The target is a response regulatory domain-containing protein from Cytophagales.

Target sequence: MSAKYQHILVVDDDKTFIYLNYKLLSKITGCKKILLKMSGVTALQYLEECDQAQDFPDLISMDWNMPLGNGNDFLEEYSKKFYQKYPGTKVVIISGVTSEIQSEHIKKYEFVIGFLPKPVNEQTLASVIL

Starting binder: GKFGKDIDWSKYISDSKEAKEFKDGLQKAAEKFLKDKKLSSMPEKSFKIAFIEGQLMLLKKFDSVNEGKMKEFVKDMDKFLDEVLKVRDN

Predicted complex (target, then binder):
Amino acid sequence: MSAKYQHILVVDDDKTFIYLNYKLLSKITGCKKILLKMSGVTALQYLEECDQAQDFPDLISMDWNMPLGNGNDFLEEYSKKFYQKYPGTKVVIISGVTSEIQSEHIKKYEFVIGFLPKPVNEQTLASVIL
Amino acid sequence: GKFGKDIDWSKYISDSKEAKEFKDGLQKAAEKFLKDKKLSSMPEKSFKIAFIEGQLMLLKKFDSVNEGKMKEFVKDMDKFLDEVLKVRDN
């Protein structure tokens, strides 16, 4: 596999899944810089730091439900704060439960390249991100 | 180290040098989290998130992690963290 991605962020509050997803992404992409965040809040804080350092993720793999505690969802805040500056960054959503409502909500974000159910496997994830 | 004396990390990290490195890293993280005012004053939920995020990042350095035991591994990481929180709260 060629190294298409130089900087990946994984966001998921499930400790087991976040580590296993990291291993899968590392295998698929060969990327050496994969960061793990367990909340939407710490993920947004990390992205602010990446913006300041001018080293921003080119792929974000995240759980659907990453609440921020302020009534906004992660994708809405992400789109407002970062998408215009980093239109090349892609997002893949991985969810334990999928629905037509979730699918419709996600389609409005051009930067979301996939919506996958848990559990993911190598073939399914690779088909979306490579 | 002071914490996690009943936890055998070699169940989850088969290379003995890597298991020792992880064990030492956990002790250092616990000491840092208890002594740094910013970290020790966090709400409990934020403290847990920050601590575990740090240990997952440490774990990335190792090649001998047994992925098939990851559920049991995270339970023991939570047990370790509960010991740290007891010291913080007392």
């Amino acid at each position: 596999m060629s190294a298409k991605y130089q900087h990946i962020l994984v966001v998921d509050d499930d400790k087991t899944f976040i580590y296993l997803n990291y291993k899968l992404l590392s295998k698929i992409t060969g990327c050496k810089k994969i960061l793990l965040k367990m909340s939407g809040v710490t993920a947004l804080q990390y992205l602010e730091e990446c913006d300041q350092a001018q080293d921003f993720p080119d792929l974000i793999s995240m759980d659907w439900n990453m609440p921020l505690g302020n009534g906004n969802d992660f994708l809405e805040e992400y789109s407002k704060k970062f998408y215009q500056k980093y239109p090349g960054t892609k997002v893949v959503i991985i969810s334990g439960v999928t629905s037509e409502i979730q699918s419709e909500h996600i389609k409005k974000y051009e930067f979301v390249i996939g919506f996958l159910p848990k559990p993911v496997n190598e073939q399914t994830l690779a088909s979306v991100i490579l | 180290g002071k914490f996690g004396k009943d936890i055998d990390w070699s169940k989850y990290i088969s290379d003995s040098k890597e298991a020792k490195e992880f064990k030492d890293g956990l002790q250092k993280a616990a000491e840092k989290f208890l002594k740094d005012k910013k970290l020790s004053s966090m709400p409990e939920k934020s403290f847990k998130i920050a601590f575990i995020e740090g240990q997952l990042m440490l774990l990335k350095k190792f090649d001998s992690v047994n992925e098939g035991k990851m559920k049991e591994f995270v339970k023991d990481m939570d047990k370790f963290l509960d010991e740290v929180l007891k010291v913080r709260d007392n």

None of these binders has been made or tested, and every structure and binding effect is a prediction.

The first candidate gives the binder proline in place of Ser16, tryptophan in place of Ile52 and glutamate in place of Lys60. Ser16 makes no steady contact. In helix 3, Ile52 rests on target Lys15 and Met38, while Lys60 lies against target Tyr22 and Leu36 and hydrogen-bonds to Tyr22 and the Ile34 backbone. Claim: this candidate binds better than its parent sequence, the starting binder. Agree or disagree?

Prediction: Disagree; it binds far worse. Trp52 keeps both partners, but Glu60 retains only packing on Tyr22. The shorter, acidic side chain cannot donate lysine's hydrogen bond to a backbone carbonyl, which may contribute. Proline could also disturb helix 1.

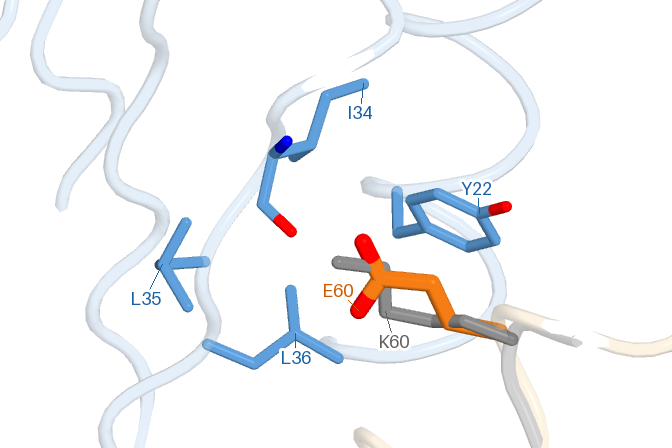
Glutamate in place of Lys60 near target Tyr22, Ile34, Leu35 and Leu36, with the old side chain gray, the new one orange and target residues blue. Each close-up shows one of several predicted models, with close polar atoms joined by dashes; only those that persist from model to model count as bonds in the text.

Binder Ile52 touches target Lys15 and Met38, Met57 packs against target Leu35, and Asp78, in helix 4, forms a salt bridge with Lys15. If I introduce aspartate in place of Ile52 and glutamine in place of both Met57 and Asp78, does binding go down?

Prediction: No, it goes up, and this candidate becomes the parent sequence. Asp52 keeps the packing and takes over the salt bridge to Lys15, while Gln78 hydrogen-bonds to that lysine. Gln57 only grazes target Leu35 and Leu36. Pairing the lysine's charge from helix 3 may help, though no edit is tested alone.

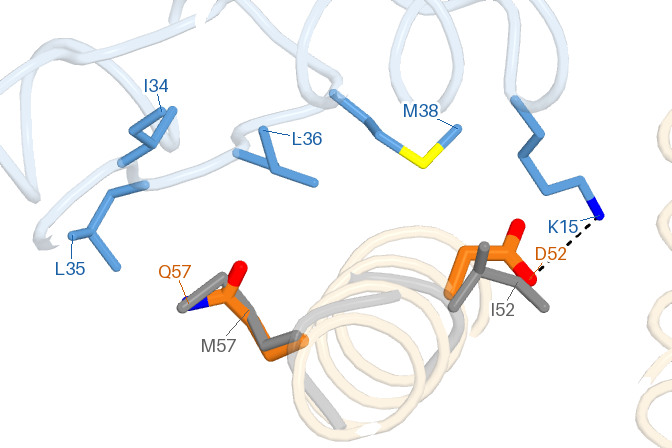
Aspartate in place of Ile52 and glutamine in place of Met57, with target Lys15, Ile34, Leu35, Leu36 and Met38.

In helix 3, Ile49 touches target Ser39, and Lys60 reaches target Tyr22, Ile34 and Leu36. Glu53 packs against target Lys37, Met38 and Thr42, forming a salt bridge with the first and hydrogen bonds with the Met38 backbone and Thr42. Does histidine in place of Ile49, with asparagine in place of Glu53 and tyrosine in place of Lys60, weaken or strengthen binding?

Prediction: It weakens binding greatly, leaving no reliable bound arrangement. Asparagine is shorter than glutamate and uncharged, so a broken network around position 53 is a plausible cause.

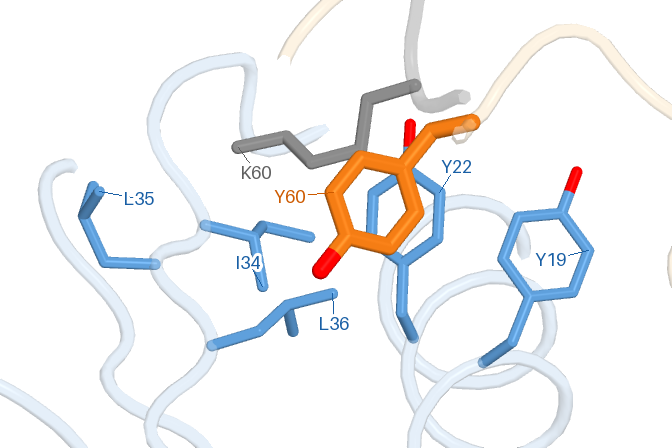
Tyrosine in place of Lys60, laid onto the parent's pose, with target Tyr19, Tyr22, Ile34, Leu35 and Leu36.

The next candidate has leucine in place of Asp52, glutamate in place of Gln57, alanine in place of Lys60 and aspartate in place of Gln78. In the parent sequence, positions 52 and 78 engage target Lys15, while 57 and 60 face the target strand at Ile34 to Leu36. Would it bind less well?

Prediction: Yes, much less well. Asp78 restores its salt bridge, but Leu52 loses its own, along with target Met38. Ala60 holds target Tyr22 without reaching the strand, and Glu57 hardly engages it. Contacts with target Ile18 and Thr16 also vanish, suggesting a generally looser fit.

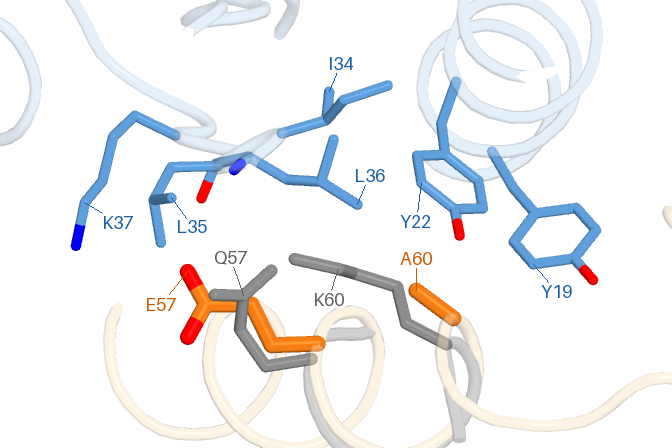
Alanine in place of Lys60 and glutamate in place of Gln57, with target Tyr19, Tyr22 and Ile34 through Lys37.

Consider leucine in place of Met42, methionine in place of Asp52, alanine in place of Lys60 and proline in place of Asp63. Binder loop residues 42 and 63 have no steady partners; Asp52 pairs with target Lys15, and Lys60 bonds to the target's Ile34 backbone. Would this candidate outcompete the parent sequence?

Prediction: No, it would plausibly lose. Met52 packs on Lys15 and Met38 without a salt bridge, Ala60 sits against target Tyr19 and Tyr22, and Gln57 picks up the bond to Ile34. Binder Leu56 gains Lys15 but slips off target Ile18 and Met38, which may account for the loss.

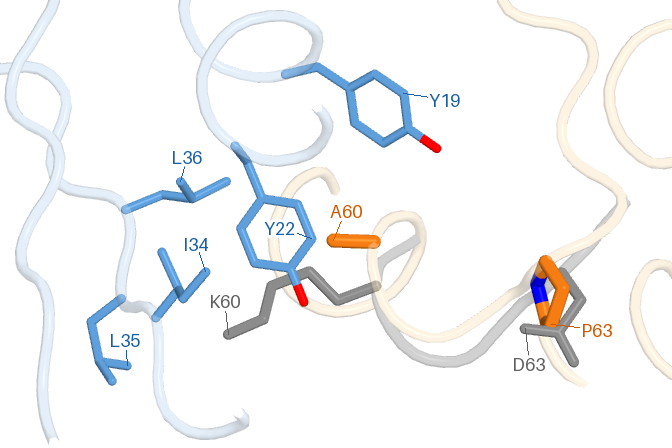
Alanine in place of Lys60 and proline in place of Asp63, with target Tyr19, Tyr22, Ile34, Leu35 and Leu36.

Now take methionine in place of Asp52, alanine in place of Lys60, and leucine in place of both Phe62 and Phe73. The first two again give up polar links to target Lys15 and Ile34. Neither phenylalanine, in the loop or helix 4, steadily touches the target. Claim: this candidate binds better than the parent sequence. Agree or disagree?

Prediction: Agree, it binds better and becomes the parent sequence. Ala60 packs against target Tyr19 and Tyr22, and both it and Leu62 make backbone hydrogen bonds with target Lys23. Gln57 bonds to the Ile34 backbone, and Leu56 gains Lys15 while keeping Ile18 and Met38. The previous candidate shares Met52 and Ala60, so the difference lies with the two leucines, the retained Met42 and Asp63, or both. The loop may now settle better against the target helix.

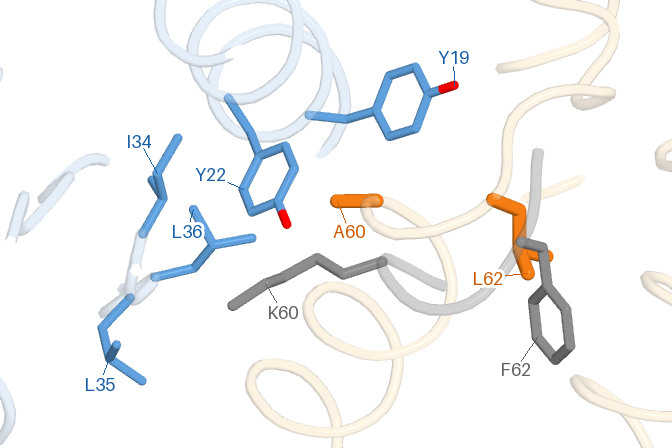
Alanine in place of Lys60 and leucine in place of Phe62, with target Tyr19, Tyr22, Ile34, Leu35 and Leu36.

Binder Gln57 now bonds to the backbone of target Ile34 and Leu36, Leu59 and Ala60 rest on target Tyr19, and Gln78 brushes target Lys15. With arginine in place of Gln57, valine in place of Leu59, glutamine in place of Ala60 and leucine in place of Gln78, does binding go down?

Prediction: Yes, it drops. Val59 keeps Tyr19, Leu78 packs on Lys15 and Gln60 reaches Ile34, but the backbone bonds to target Lys23 disappear. Arg57 loses its hydrogen bonds and sits near target Lys37, where like charges probably repel.

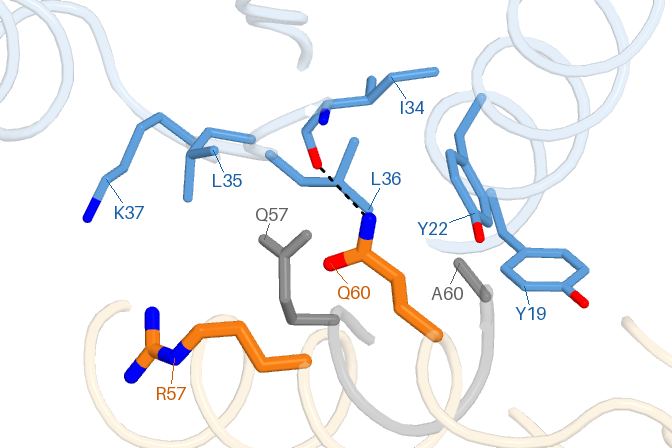
Glutamine in place of Ala60 and arginine in place of Gln57, with target Tyr19, Tyr22 and Ile34 through Lys37.

This candidate carries valine in place of Ile49, phenylalanine in place of Leu56, methionine in place of Gln57 and isoleucine in place of Val65. Ile49 skims target Met38, Leu56 nestles among target Lys15, Ile18 and Met38, Gln57 bonds to the target strand, and Val65 touches target Tyr19 from the loop. Do these edits weaken or strengthen binding?

Prediction: They weaken it sharply. Val49 packs on Met38, Phe56 adds Tyr19 and Ile65 keeps it. However, Met57 offers the strand only packing, and Met52 loses Lys15. Extra hydrophobic contact apparently cannot replace glutamine's hydrogen bonds, and the ring may crowd its site.

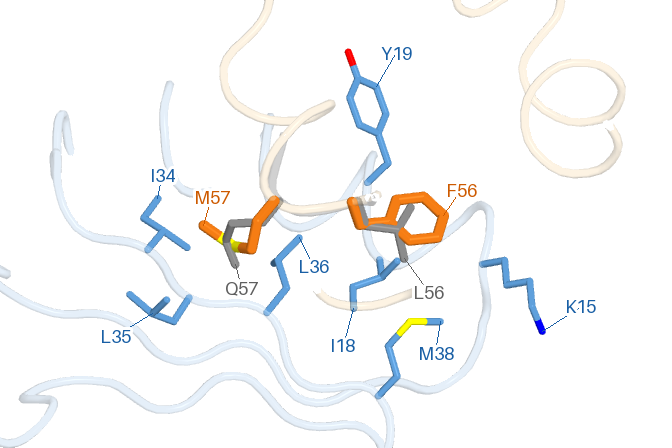
Phenylalanine in place of Leu56 and methionine in place of Gln57, with target Lys15, Ile18, Tyr19, Ile34, Leu35, Leu36 and Met38.

Binder Glu53 pairs with target Lys37, while Ala60 and Leu62 bond to target Lys23. Would a candidate with arginine in place of both Glu53 and Ala60, and methionine in place of Leu62, bind less well than the parent sequence?

Prediction: Yes, far less well, with no dependable pose. Arg53 would present a positive charge to Lys37, probably turning attraction into repulsion, and Arg60 would add another near Lys23.

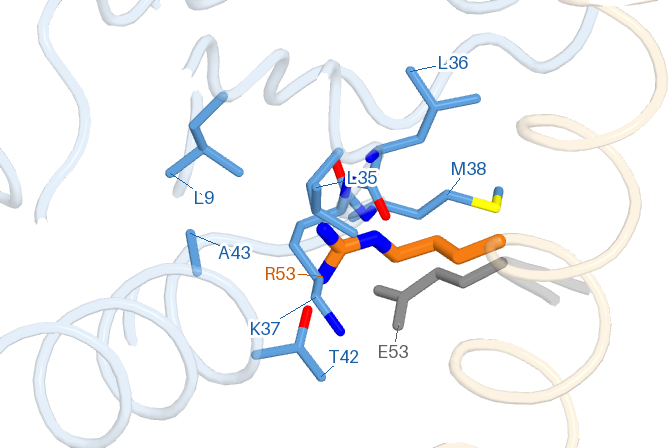
Arginine in place of Glu53, laid onto the parent's pose, with target Leu9, Leu35 through Met38, Thr42 and Ala43.

Suppose the binder has serine in place of Leu56, arginine in place of Lys61 and leucine in place of Val65. Leu56 packs among target Lys15, Ile18 and Met38, Lys61 grazes target Tyr22 and Lys23, and Val65 touches target Tyr19. Would this candidate outcompete the parent sequence?

Prediction: No, it would likely lose. Arg61 and Leu65 keep their predecessors' contacts, whereas Ser56 scarcely reaches the target. The small polar side chain probably leaves a hydrophobic patch uncovered, despite added packing by Ile49 and Gln57.

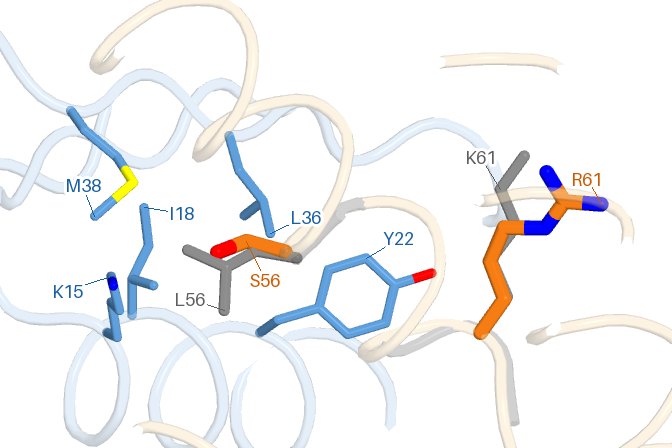
Serine in place of Leu56 and arginine in place of Lys61, with target Lys15, Ile18, Tyr22, Leu36 and Met38.

Binder Leu59 touches target Tyr19, Ala60 sits against target Tyr19 and Tyr22, and Gln78 brushes target Lys15. Claim: phenylalanine in place of Leu59, with glutamate in place of both Ala60 and Gln78, makes a better binder. Agree or disagree?

Prediction: Disagree; it binds much worse. Phe59 bonds to target Lys23 through the backbone, Glu60 bonds to Tyr22, and Glu78 forms a salt bridge with Lys15. But the binder shifts, separating Glu53 from target Thr42 and Leu56 from Lys15. The larger side chains may win their contacts by displacing others.

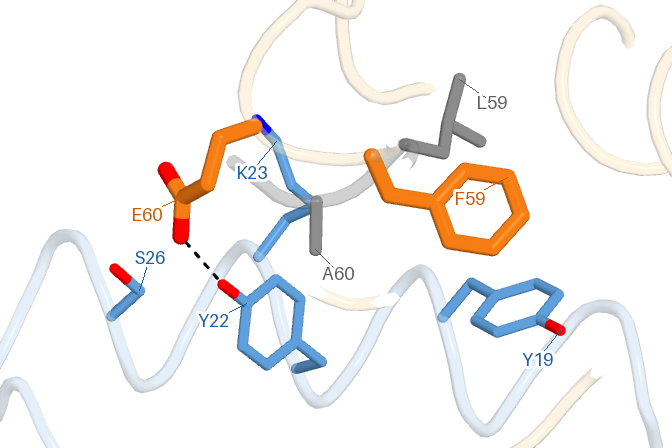
Glutamate in place of Ala60 and phenylalanine in place of Leu59, with the old binder laid onto the new pose beside target Tyr19, Tyr22, Lys23 and Ser26.

Binder Glu53 holds target Lys37, Met38 and Thr42, Leu56 covers target Ile18, and both Leu59 and helix 4's Met70 touch target Tyr19. If I introduce methionine in place of Glu53, isoleucine in place of Leu56, and phenylalanine in place of both Leu59 and Met70, does binding go down?

Prediction: Yes, steeply, and the binder's placement becomes uncertain. Methionine cannot reproduce glutamate's polar network, and two new rings may crowd Tyr19.

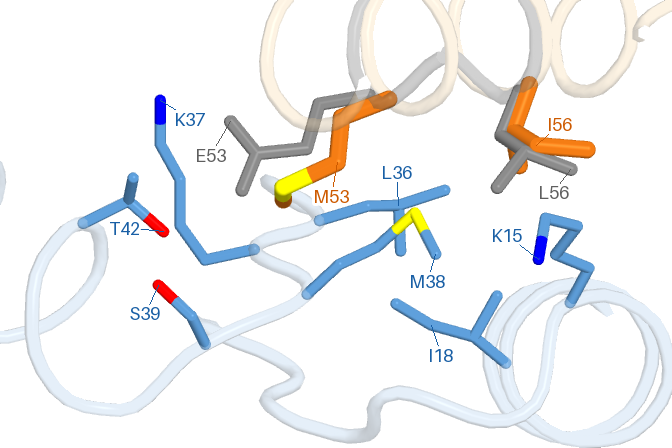
Methionine in place of Glu53 and isoleucine in place of Leu56, laid onto the parent's pose, with target Lys15, Ile18, Leu36 through Ser39 and Thr42.

Another candidate has lysine in place of both Glu44 and Ala60, glutamate in place of Gln57 and leucine in place of Met70. Glu44 has no steady partner, Gln57 bonds to the target strand, Ala60 meets target Tyr19 and Tyr22, and Met70 lies over target Thr16 and Tyr19. Does this weaken or strengthen binding?

Prediction: It weakens binding severely, and no trustworthy complex emerges. Glutamate lacks the amide that donates hydrogen bonds to backbone carbonyls, and branched leucine may fit less well than methionine. Without a pose, both explanations are tentative.

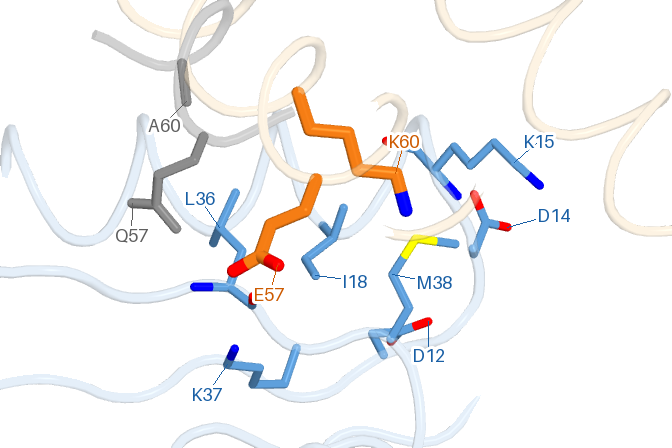
Glutamate in place of Gln57 and lysine in place of Ala60, laid onto the parent's pose, with target Asp12, Asp14, Lys15, Ile18, Leu36, Lys37 and Met38.

Try asparagine in place of Lys11, lysine in place of Ala60, proline in place of Asp63 and aspartate in place of Gln78. Lys11 has no steady contact, Ala60 bonds to target Lys23, Asp63 skims it, and Gln78 skims target Lys15. Would this candidate bind less well?

Prediction: Yes, less well. Lys60 regains target Ile34 and Asp78 its salt bridge, but Gln57 loses Ile34 and Leu35, and the backbone bonds to Lys23 go. Positions 57 and 60 seem to compete for the same backbone site, and proline may reshape the loop.

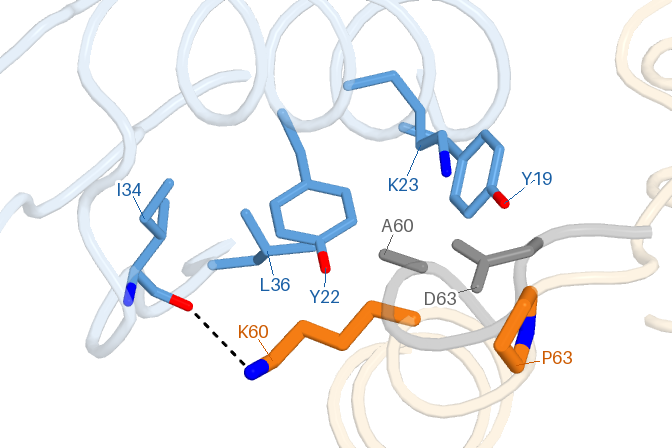
Lysine in place of Ala60 and proline in place of Asp63, with target Tyr19, Tyr22, Lys23, Ile34 and Leu36.

Binder Glu53 pairs with target Lys37. In the loop, Asp63 skims target Lys23, Val65 touches target Tyr19, and Glu67 lies on target Tyr19 and Leu20. Would glutamine in place of Glu53, proline in place of Asp63, arginine in place of Val65 and aspartate in place of Glu67 let a candidate outcompete the parent sequence?

Prediction: No, it would lose heavily, lacking any convincing pose. Glutamine keeps glutamate's shape without its charge, so the salt bridge may matter, although three loop edits cloud that reading.

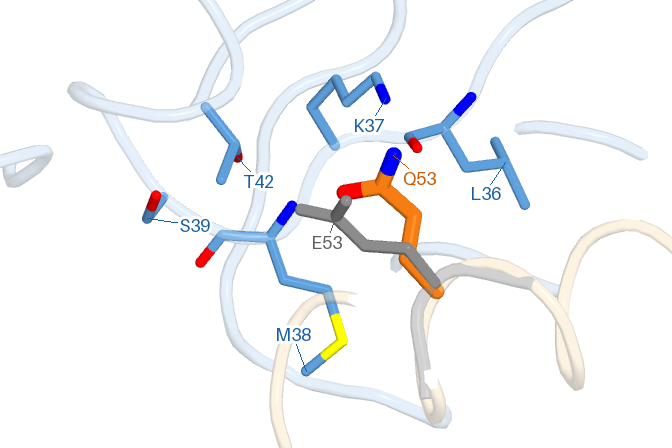
Glutamine in place of Glu53, laid onto the parent's pose, with target Leu36 through Ser39 and Thr42.

Binder Met52 rests on target Lys15 and Met38, Leu59 on target Tyr19, and Glu67 on target Tyr19 and Leu20. Claim: isoleucine in place of Met52, tryptophan in place of Leu59 and tyrosine in place of Glu67 improve on the parent sequence. Agree or disagree?

Prediction: Disagree; binding is far worse. Only the contact with Leu20 disappears, which hardly explains so large a drop. Two bulky rings around Tyr19 may fit poorly.

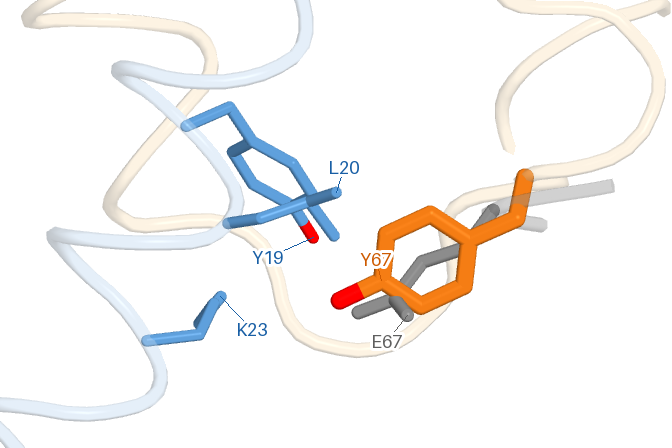
Tyrosine in place of Glu67, with target Tyr19, Leu20 and Lys23.

Binder Ile49 lightly touches target Met38, Ser39 and Thr42, while Ala60, Glu67 and Met70 surround target Tyr19. With leucine in place of both Ile49 and Ala60, arginine in place of Glu67 and alanine in place of Met70, does binding go down?

Prediction: Yes, drastically, and the model cannot place the binder with confidence. Leu60 may crowd Tyr19 while Ala70 uncovers it, and Arg67 could repel target Lys23.

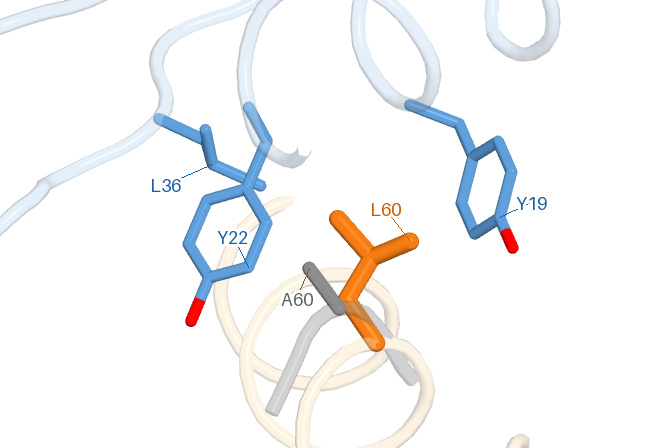
Leucine in place of Ala60, with target Tyr19, Tyr22 and Leu36.

Binder Gln57 bonds to the target strand, and Ala60 and Leu62 bond to target Lys23. Does methionine in place of Gln57, with proline in place of Ala60 and tyrosine in place of Leu62, weaken or strengthen binding?

Prediction: It weakens binding greatly. Tyr62 keeps its bond, but Met57 trades the strand's hydrogen bonds for a backbone bond to target Tyr22, and Pro60 loses its packing. Although Glu67 gains a salt bridge to Lys23, contacts with target Thr42, Met38 and Tyr19 thin out, perhaps because proline distorts helix 3.

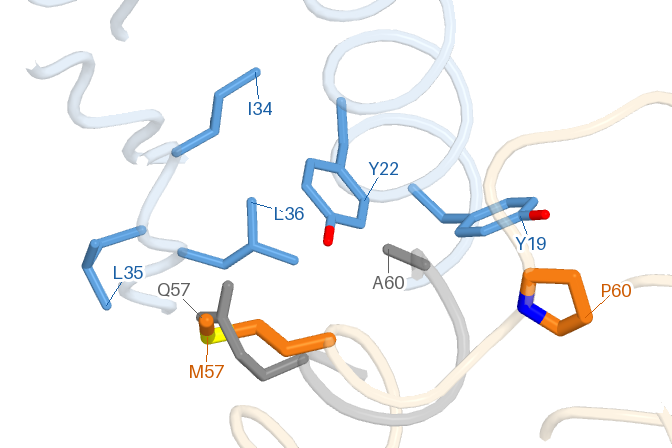
Methionine in place of Gln57 and proline in place of Ala60, with target Tyr19, Tyr22, Ile34, Leu35 and Leu36.

Consider asparagine in place of Lys11, leucine in place of Met42, glutamate in place of Gln57 and proline in place of Leu62. The first two positions have no steady partners; Gln57 bonds to target Ile34 and Leu36, and Leu62 to target Lys23. Would this candidate bind less well than the parent sequence?

Prediction: Yes, far less well. Neither Glu57 nor Pro62 holds steady contact, and Ala60 also lets go of Lys23. Losing hydrogen bonds to both the target's strand and its helix is the likely reason.

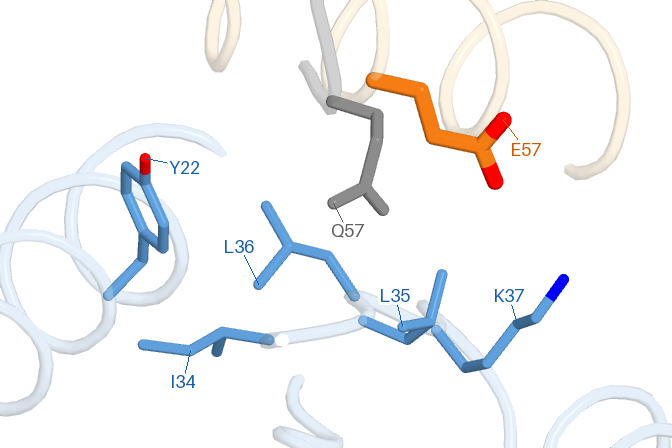
Glutamate in place of Gln57, with target Tyr22 and Ile34 through Lys37.

The best design is the sixth candidate, predicted to bind far better than the starting binder and modelled with a confident interface. It carries Met52, Gln57, Ala60, Leu62, Leu73 and Gln78.

Final binder: GKFGKDIDWSKYISDSKEAKEFKDGLQKAAEKFLKDKKLSSMPEKSFKIAFMEGQLQLLAKLDSVNEGKMKELVKDMQKFLDEVLKVRDN

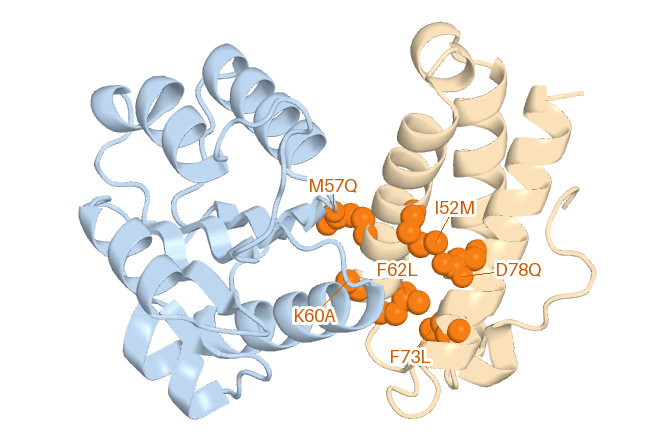
The final complex, with the target pale blue, the binder pale orange and the side chains that differ from the start as orange spheres.

Since edits always come in groups, each preference is an inference. The predictions favor a binder whose helix 3 spans the target's Lys15 to Lys23 helix and the strand beginning at Ile34. Glutamate at binder position 53 ties together target Lys37, Met38 and Thr42, and every candidate replacing it loses a reliable pose. Position 57 favors glutamine, whose neutral amide bonds to the strand's backbone. Methionine at 52 and leucine at 56 cover target Lys15 and Met38, with Leu56 also reaching Ile18.

Around target Tyr19, the predictions favor alanine at 60, moderate hydrophobic side chains at Leu59, Val65 and Met70, and Glu67 extending to target Leu20. With Leu62 and Leu73 present, positions 60 and 62 make backbone bonds to target Lys23. They disfavor charge at 57, rings at 56, 59 and 67, a small polar residue at 56, larger side chains at 60, and proline at 60, 62 or 63. An added salt bridge to target Lys15 is not predicted to rescue a candidate that disturbs these contacts.